Mutating a minibinder against an IS200/IS605 family transposase

The target is an IS200/IS605 family transposase: MEVTHVKSTPGARYHINYHLVWCPKYRCPVLVGKIQERLQGLLGEIAERWGIEVVAQEVMPDHIHLFVSAPPKFSPAQLAQLFKGTTSRVLRQEFPTEIDRHIWKVGTLWAPSYDVGTAGHVSASVIKRYILECQKL

The starting minibinder is: RSYEEIFEIFAAAFRLARNPKHHPFLRELATEILRLMDGEGSEASDEAYRRSKESLRSAVARDASPSDIYRALVRLFFRFLEAFFR

Folding the sequences together gives this model.
């Protein structure tokens, strides 16, 4: 399933869901321990700053899954740059020894590519229905 | 269509988890997700999806903490996306 765009109209509010996947350069399994914890926090901080919702995230040792709900003004490439750029800079600055041990090139932490997909739209009415039913249980 | 409903319930669970007041409902949502996923798609060819589903089922059955259930939900969500939305 590829990127899906929702038609917008003036005054309408909608978000587009993206599933982003990327990995460290050389697929090094460096995203563990304190690096993992810091990355998880950074992804949330970046999203909040830019009005993007992190629906779910999963940081694996050698790759990241990020599922976001974003305003339609963001392209997949812009989202990847927003998350990858800041996290590369901050993590290399805060964990230079750990990262330099595996990744030698100055200015890079991440492989240059990313994968992107989408899983349709989130319906407010369906979510409300499930919340109400679960609360009555 | 059925996959869309499963996705929406996952999203609801993740949004509820942001507020600790709603943590008691995570177990119920996890149970509903598991019920909806029974018979959906083929999990026989995707071991990671099958294992993550069993991990969530185990966490619910042993009355694991909301934290543990949340982590199992996240793992299952991404294995679900990988298995059916490539």
């Amino acid at each position: 399933m590829e990127v899906t765009h929702v038609k917008s109209t003036p005054g309408a509010r909608y978000h587009i869901n993206y599933h982003l996947v990327w990995c460290p350069k050389y697929r090094c399994p460096v995203l563990v321990g304190k690096i993992q914890e810091r990355l998880q926090g950074l992804l949330g901080e970046i999203a909040e700053r830019w009005g993007i919702e992190v629906v779910a995230q999963e940081v694996m040792p050698d790759h990241i899954h990020l599922f976001v709900s974003a305003p339609p003004k963001f392209s997949p490439a812009q989202l990847a740059q927003l998350f990858k750029g800041t996290t590369s800079r901050v993590l290399r600055q805060e964990f230079p020894t750990e990262i330099d041990r595996h990744i030698w090139k100055v200015g890079t932490l991440w492989a240059p590519s990313y994968d992107v997909g989408t899983a349709g739209h989130v319906s407010a009415s369906v979510i409300k229905r499930y919340i109400l039913e679960c609360q009555k249980l | 269509r059925s996959y869309e409903e499963i996705f929406e319930i996952f999203a609801a669970a993740f949004r509820l988890a942001r507020n600790p007041k709603h943590h008691p409902f995570l177990r119920e949502l996890a149970t509903e997700i598991l019920r909806l996923m029974d018979g959906e798609g083929s999990e026989a060819s995707d071991e990671a999806y099958r294992r993550s589903k069993e991990s969530l089922r185990s966490a619910v059955a042993r009355d694991a903490s909301p934290s543990d259930i949340y982590r199992a939900l996240v793992r299952l969500f991404f294995r679900f996306l990988e298995a059916f939305f490539r």

None of these binders has been made or tested, so all structures and binding effects here are predictions.

The first variant carries A11->I in binder helix 1, where the alanine only grazes target V55 and V122. It should bind the target more tightly than the starting design, and it becomes the running best. I11 rests against target V55 and F67, so the larger, branched side chain probably fills hydrophobic space that alanine leaves open.

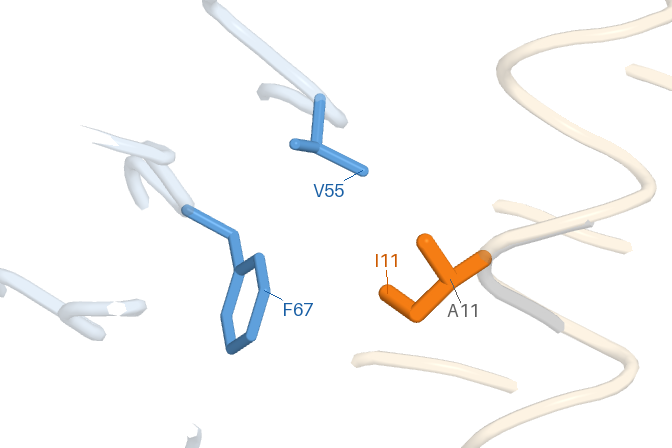
A11->I beside target V55 and F67, with the old side chain in gray, the new one in orange and target residues in blue. Throughout, dashed lines are the polar contacts of just the one model drawn; some don't hold up in repeat predictions, and the text doesn't count them.

In S42->Q + F78->Y, binder S42 is a loop residue with no lasting target contact, while F78 in helix 4 nestles among target H19, A56, Q57, E58, H65 and F67. Judged against the running best, this variant's predicted hold is far looser. It has no reliable placement on the target. The tyrosine hydroxyl may be hard to accommodate in that enclosed site, though the two mutations' effects cannot be separated.

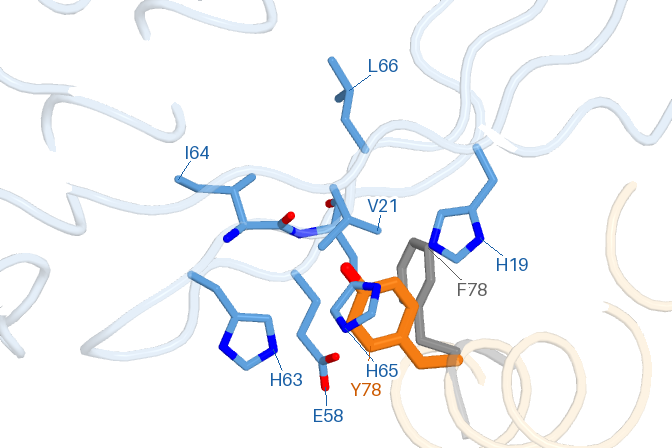
F78->Y laid onto the earlier design's pose, near target H19, E58, H65 and L66.

E4->Q removes a charge from a helix 1 residue that has no regular partner on the target. The mutation is predicted to render the binder neither more nor less potent at binding, and it is not kept. Q4 brushes target H121, and binder E8 and R15 reach target V126 and I127 respectively, while binder E82 loses its hydrogen bond to target H65. These small changes may offset one another.

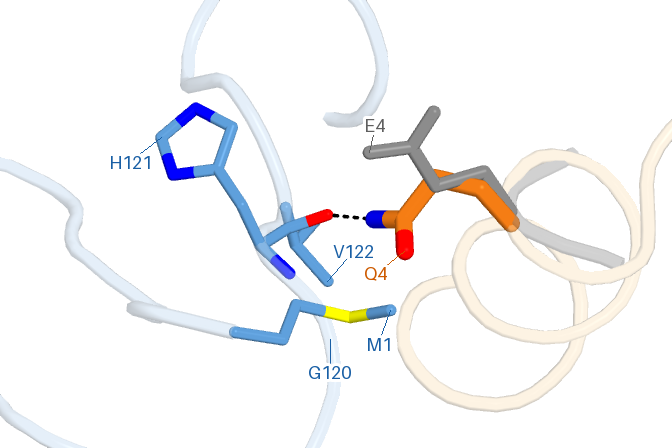
E4->Q near target G120, H121 and V122.

R1->S + F7->V changes the binder's first residue, which does not engage the target, and F7 in helix 1, which lies against target F67 and A119. This variant should bind more tightly than the running best, and both mutations are carried forward with I11. S1 stays free, and V7 touches only target A119. The binder shifts: its E4 hydrogen bonds to the backbone of target G120, and its A12 and L16 meet target Y130 and C134. The smaller valine plausibly lets the helix settle better, although neither mutation is tried alone.

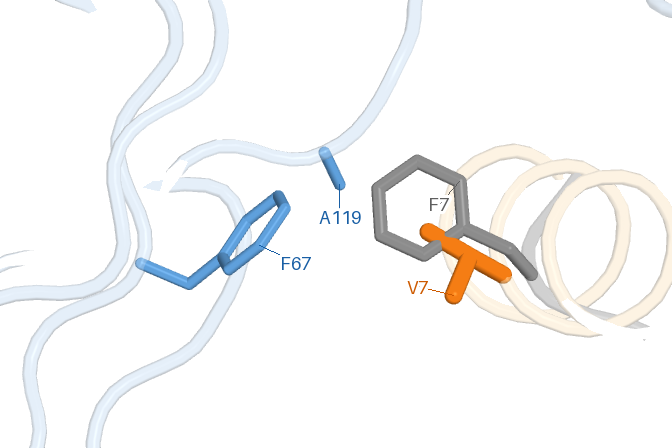
F7->V beside target F67 and A119, with the old binder laid onto the new pose.

E82->N shortens a helix 4 side chain that leans on target H65 and hydrogen bonds to it. Compared with the running best, the modelled hold is neither firmer nor looser, so E82 stays. N82 has no stable contact, and the hydrogen bonds from binder E4 and R79 go, while binder E8 and L29 pick up target V126 and C134. The glutamate's contact therefore seems dispensable.

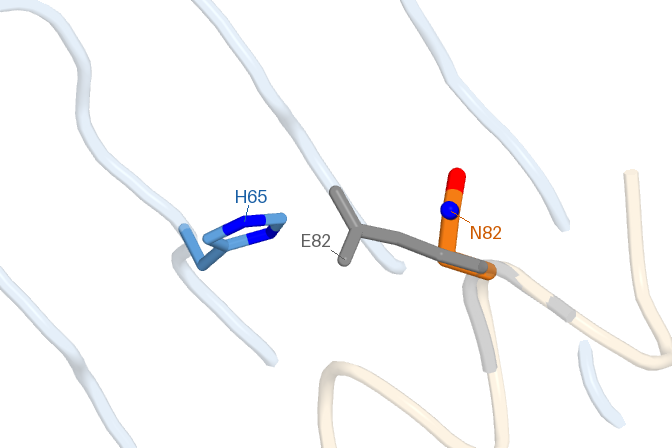
E82->N beside target H65.

L81->K + E82->N repeats that mutation and also alters the neighboring leucine, which covers target H19 and F67. The pair renders the binder far less potent at binding in the prediction. K81 still lies against both residues, but N82 is disengaged, binder F77 leaves target A56, and the same hydrogen bonds disappear. Since E82->N alone is about neutral, the lysine is the likely cause, presumably because it brings a charge onto a greasy surface.

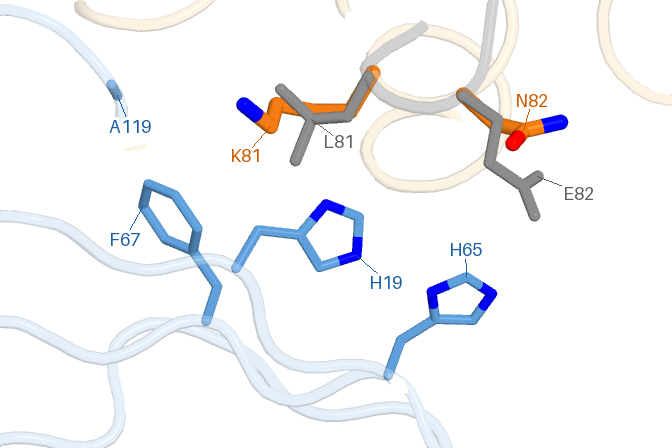
L81->K + E82->N with target H19, H65, F67 and A119.

F78->V replaces the binder ring seated among target H19, A56 to E58 and H65 to F67. The variant should bind far less tightly than the running best. No trustworthy bound arrangement emerges, so new contacts cannot be assigned. Valine is probably too short to fill this site on the target's strands.

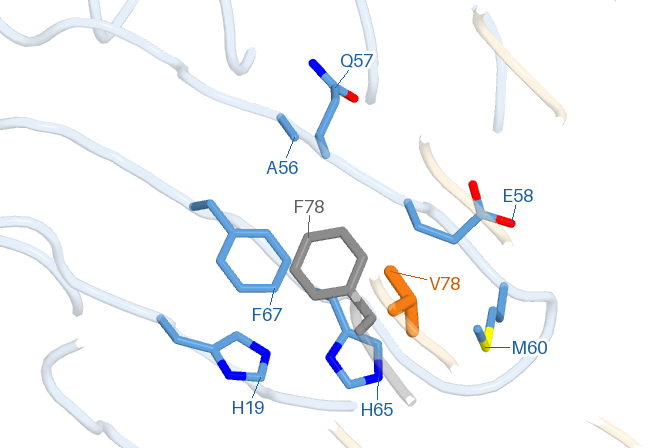
F78->V with target H19, A56, E58, H65 and F67.

A12->V enlarges a helix 1 residue that sits against target Y130. Set beside the running best, the variant's computed hold is about equally firm, and alanine is retained. V12 only skims target I127 and Y130. Binder E5 gains a salt bridge to target R129, while binder L16 parts from target C134. The added bulk apparently finds no hollow to fill.

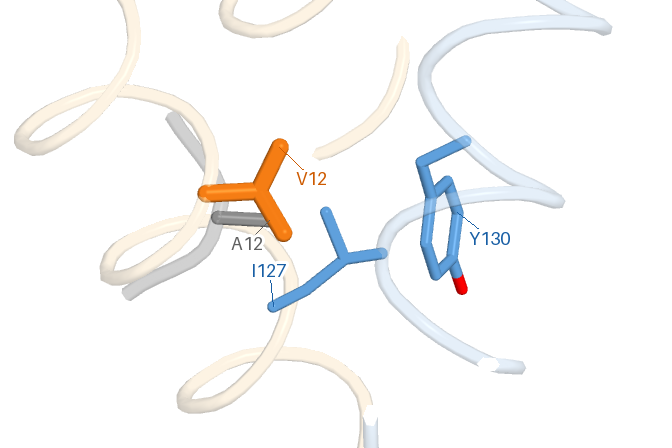
A12->V beside target I127 and Y130.

R15->I replaces a helix 1 arginine that forms a salt bridge with target E53. The mutation is expected to make the binder far less potent at binding. I15 contacts target I127 and I131, and binder H22 and F25 reach target Q135. However, the salt bridge is gone, and binder E4, I11 and A12 lose target G120, F67 and Y130 respectively. The new hydrophobic contacts seem a poor exchange for the charge pair and the original seating of the helix.

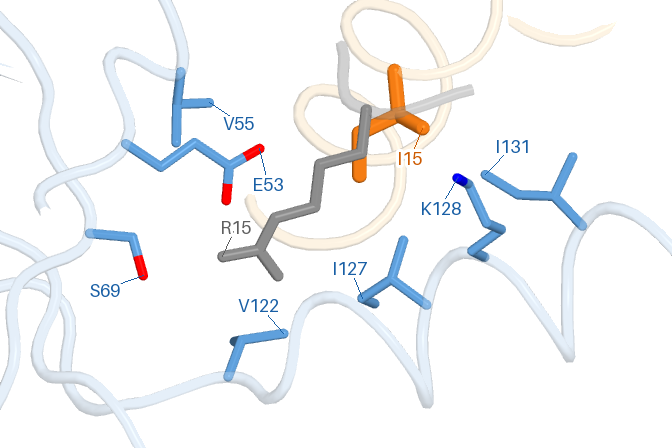
R15->I with target E53, I127 and I131.

F78->L + L81->A shrinks two helix 4 residues that share target H19 and F67, with F78 also spanning the site around target A56 and H65. This variant should bind far more weakly than the running best. Its position on the target is uncertain. Loss of buried hydrophobic surface is a likely reason, but each mutation's share is unknown.

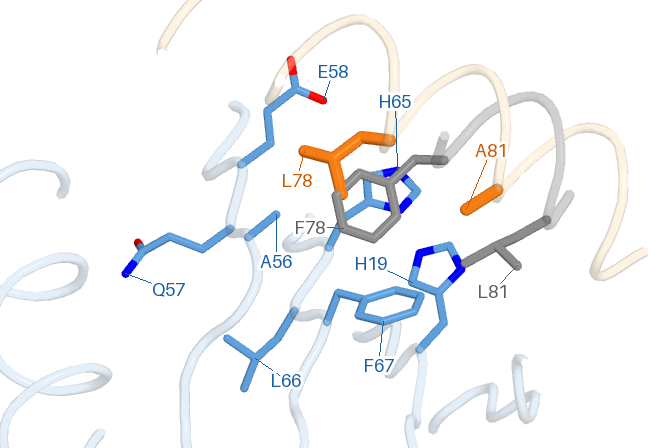
F78->L + L81->A with target H19, A56, H65 and F67.

I9->W + F78->Q changes a helix 1 isoleucine that touches target Y130, along with the phenylalanine lodged by target H19, H65 and F67. Judged against the running best, the predicted grip is far looser. The complex cannot be modelled with confidence. A polar, flexible glutamine probably substitutes poorly for the ring, in line with the other variants at 78, although the bulky tryptophan may contribute.

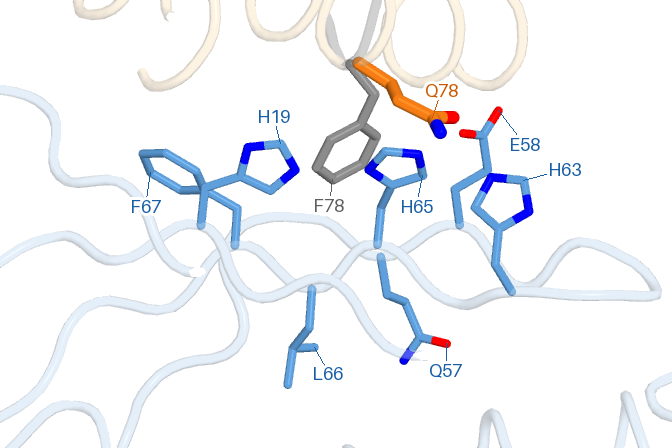
F78->Q laid onto the earlier design's pose, near target H19, E58, H65 and F67.

R15->N puts a short, neutral amide in place of the arginine paired with target E53. It renders the binder less potent at binding, according to the prediction. N15 makes only glancing contact with target E53 and I127, and binder F25 loses target L137. Polarity alone apparently cannot replace arginine's reach and positive charge.

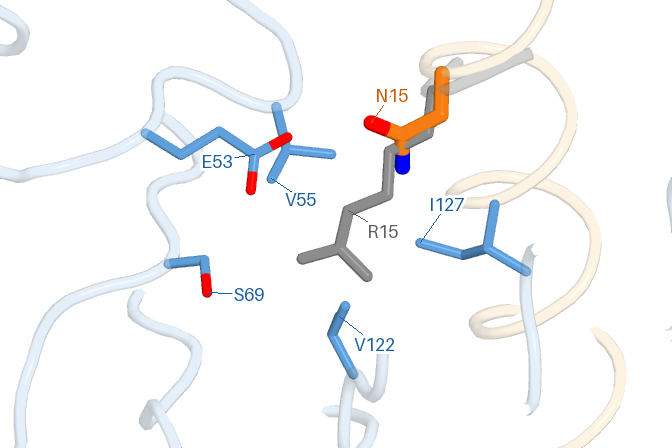
R15->N with target E53, V55 and I127.

In E4->H + F77->Y, binder E4 starts out hydrogen bonded to the backbone of target G120, and F77 in helix 4 rests on target A56 and F67. The variant should bind much less tightly than the running best. H4 finds no steady partner and Y77 keeps only target F67. Binder L81 slips off that same residue, while binder R15 gains target I127. The new hydroxyl may disturb the hydrophobic cluster, but the lost hydrogen bond could also matter.

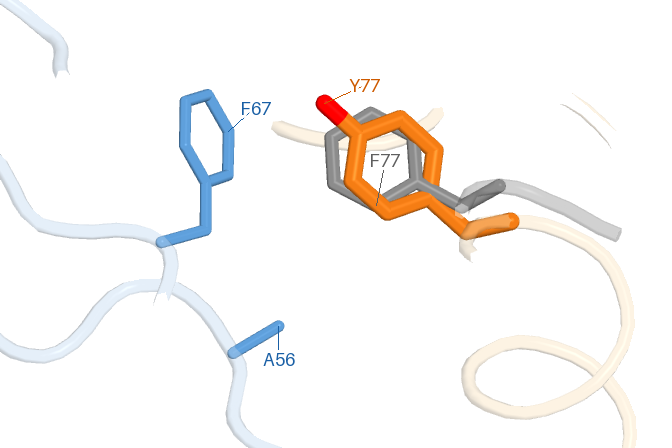
F77->Y beside target A56 and F67.

E28->F places an aromatic ring at a helix 2 position with no persistent target contact. Relative to the running best, the predicted hold is neither firmer nor looser, and the mutation is not adopted. F28 lies against target E133, C134 and L137, and binder F25 gains target Q135, but binder A12 and L16 lose target Y130 and C134. The binder appears to trade one set of contacts for another.

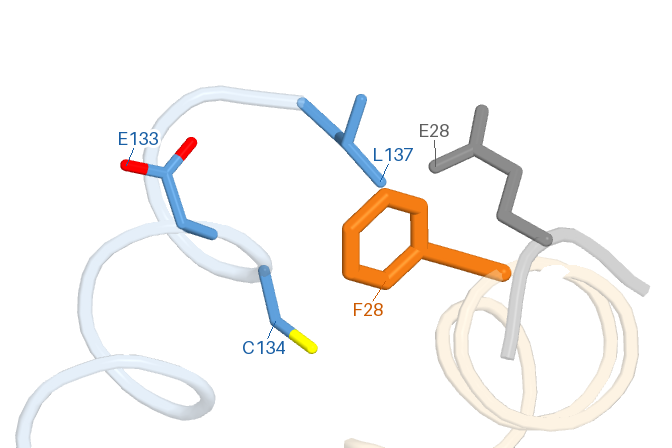
E28->F with target E133, C134 and L137.

E28->L puts a smaller hydrophobic residue at the same unengaged position. It is predicted to leave the binder about as potent at binding as before, so E28 remains. L28 just reaches target C134, and binder A12 loses target Y130. As with phenylalanine, nonpolar surface here seems to offer little net benefit.

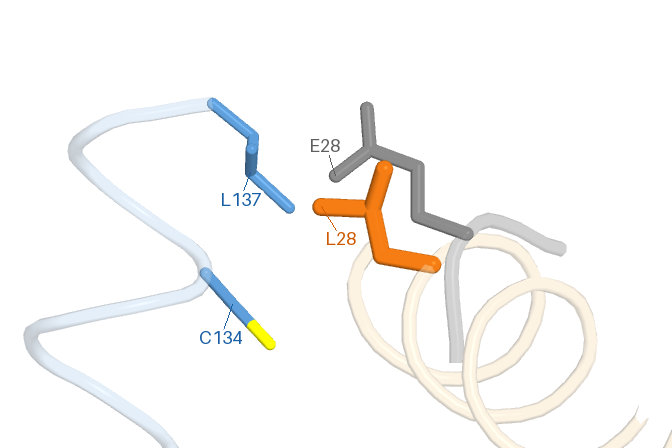
E28->L near target C134 and L137.

R18->F replaces a helix 1 arginine that lies along target E53, forms a salt bridge with it and hydrogen bonds to the backbone of target V54. The variant should bind far less tightly than the running best. F18 touches target V3 instead, binder L16 and F25 leave target C134, and binder E4 loses its hydrogen bond. A phenyl ring offers neither a charge nor a hydrogen bond donor, which likely explains the loss.

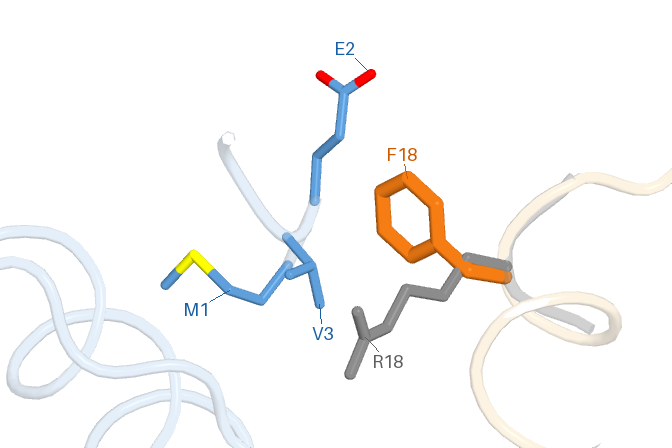
R18->F near target M1, E2 and V3, with the old binder laid onto the new pose.

I11->A + R15->T removes both the isoleucine that now contacts target V55, F67 and V122 and the arginine bridging to target E53. Against the running best, the computed hold is far looser. A11 scarcely reaches target V55, and T15 has no lasting contact. Binder E4 loses its hydrogen bond, and binder R18 no longer lies closely along target E53. Both mutations probably contribute, given the single mutations at these positions.

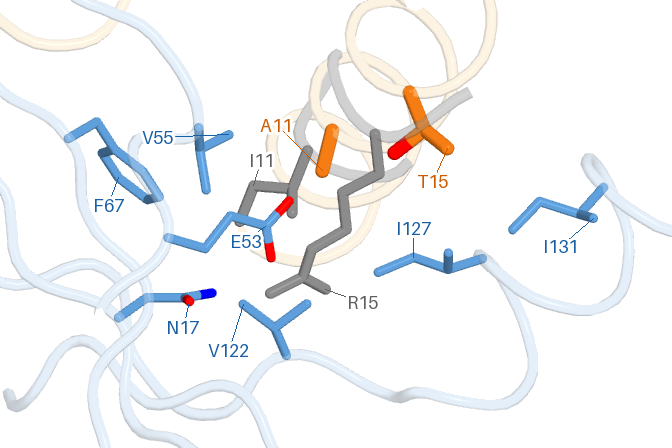
I11->A + R15->T with target E53, V55, F67 and V122.

The best design overall carries R1->S + F7->V + A11->I. Its interface is modelled with confidence, and it is predicted to bind far more tightly than the starting design.

Its sequence is: SSYEEIVEIFIAAFRLARNPKHHPFLRELATEILRLMDGEGSEASDEAYRRSKESLRSAVARDASPSDIYRALVRLFFRFLEAFFR

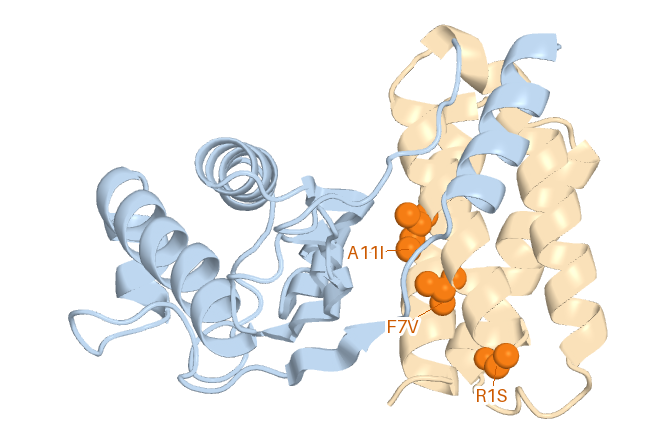
The whole final complex, with the target in pale blue, the binder in pale orange and the side chains that differ from the start as orange spheres.

Against this target, the predictions favor a binder that covers the strand surface around target H19, V55, A56 and F67 with well-fitted hydrophobic side chains. On binder helix 4, that means phenylalanine at 78, supported by F77 and L81. On helix 1, it means isoleucine rather than alanine at 11 and a compact valine at 7, the latter seen only together with S1. The predictions also favor arginines at binder 15 and 18, whose long, positively charged side chains pair with target E53.

They disfavor smaller or more polar residues at binder 78, lysine at 81 and the loss of either arginine, even where the replacement makes new hydrophobic contacts. Tyrosine at 77 combined with histidine at 4 is also best avoided. Binder positions 12, 28 and 82 tolerate the substitutions tried, but extra contact from 28 with the end of the target's helix near C134 brings no predicted gain.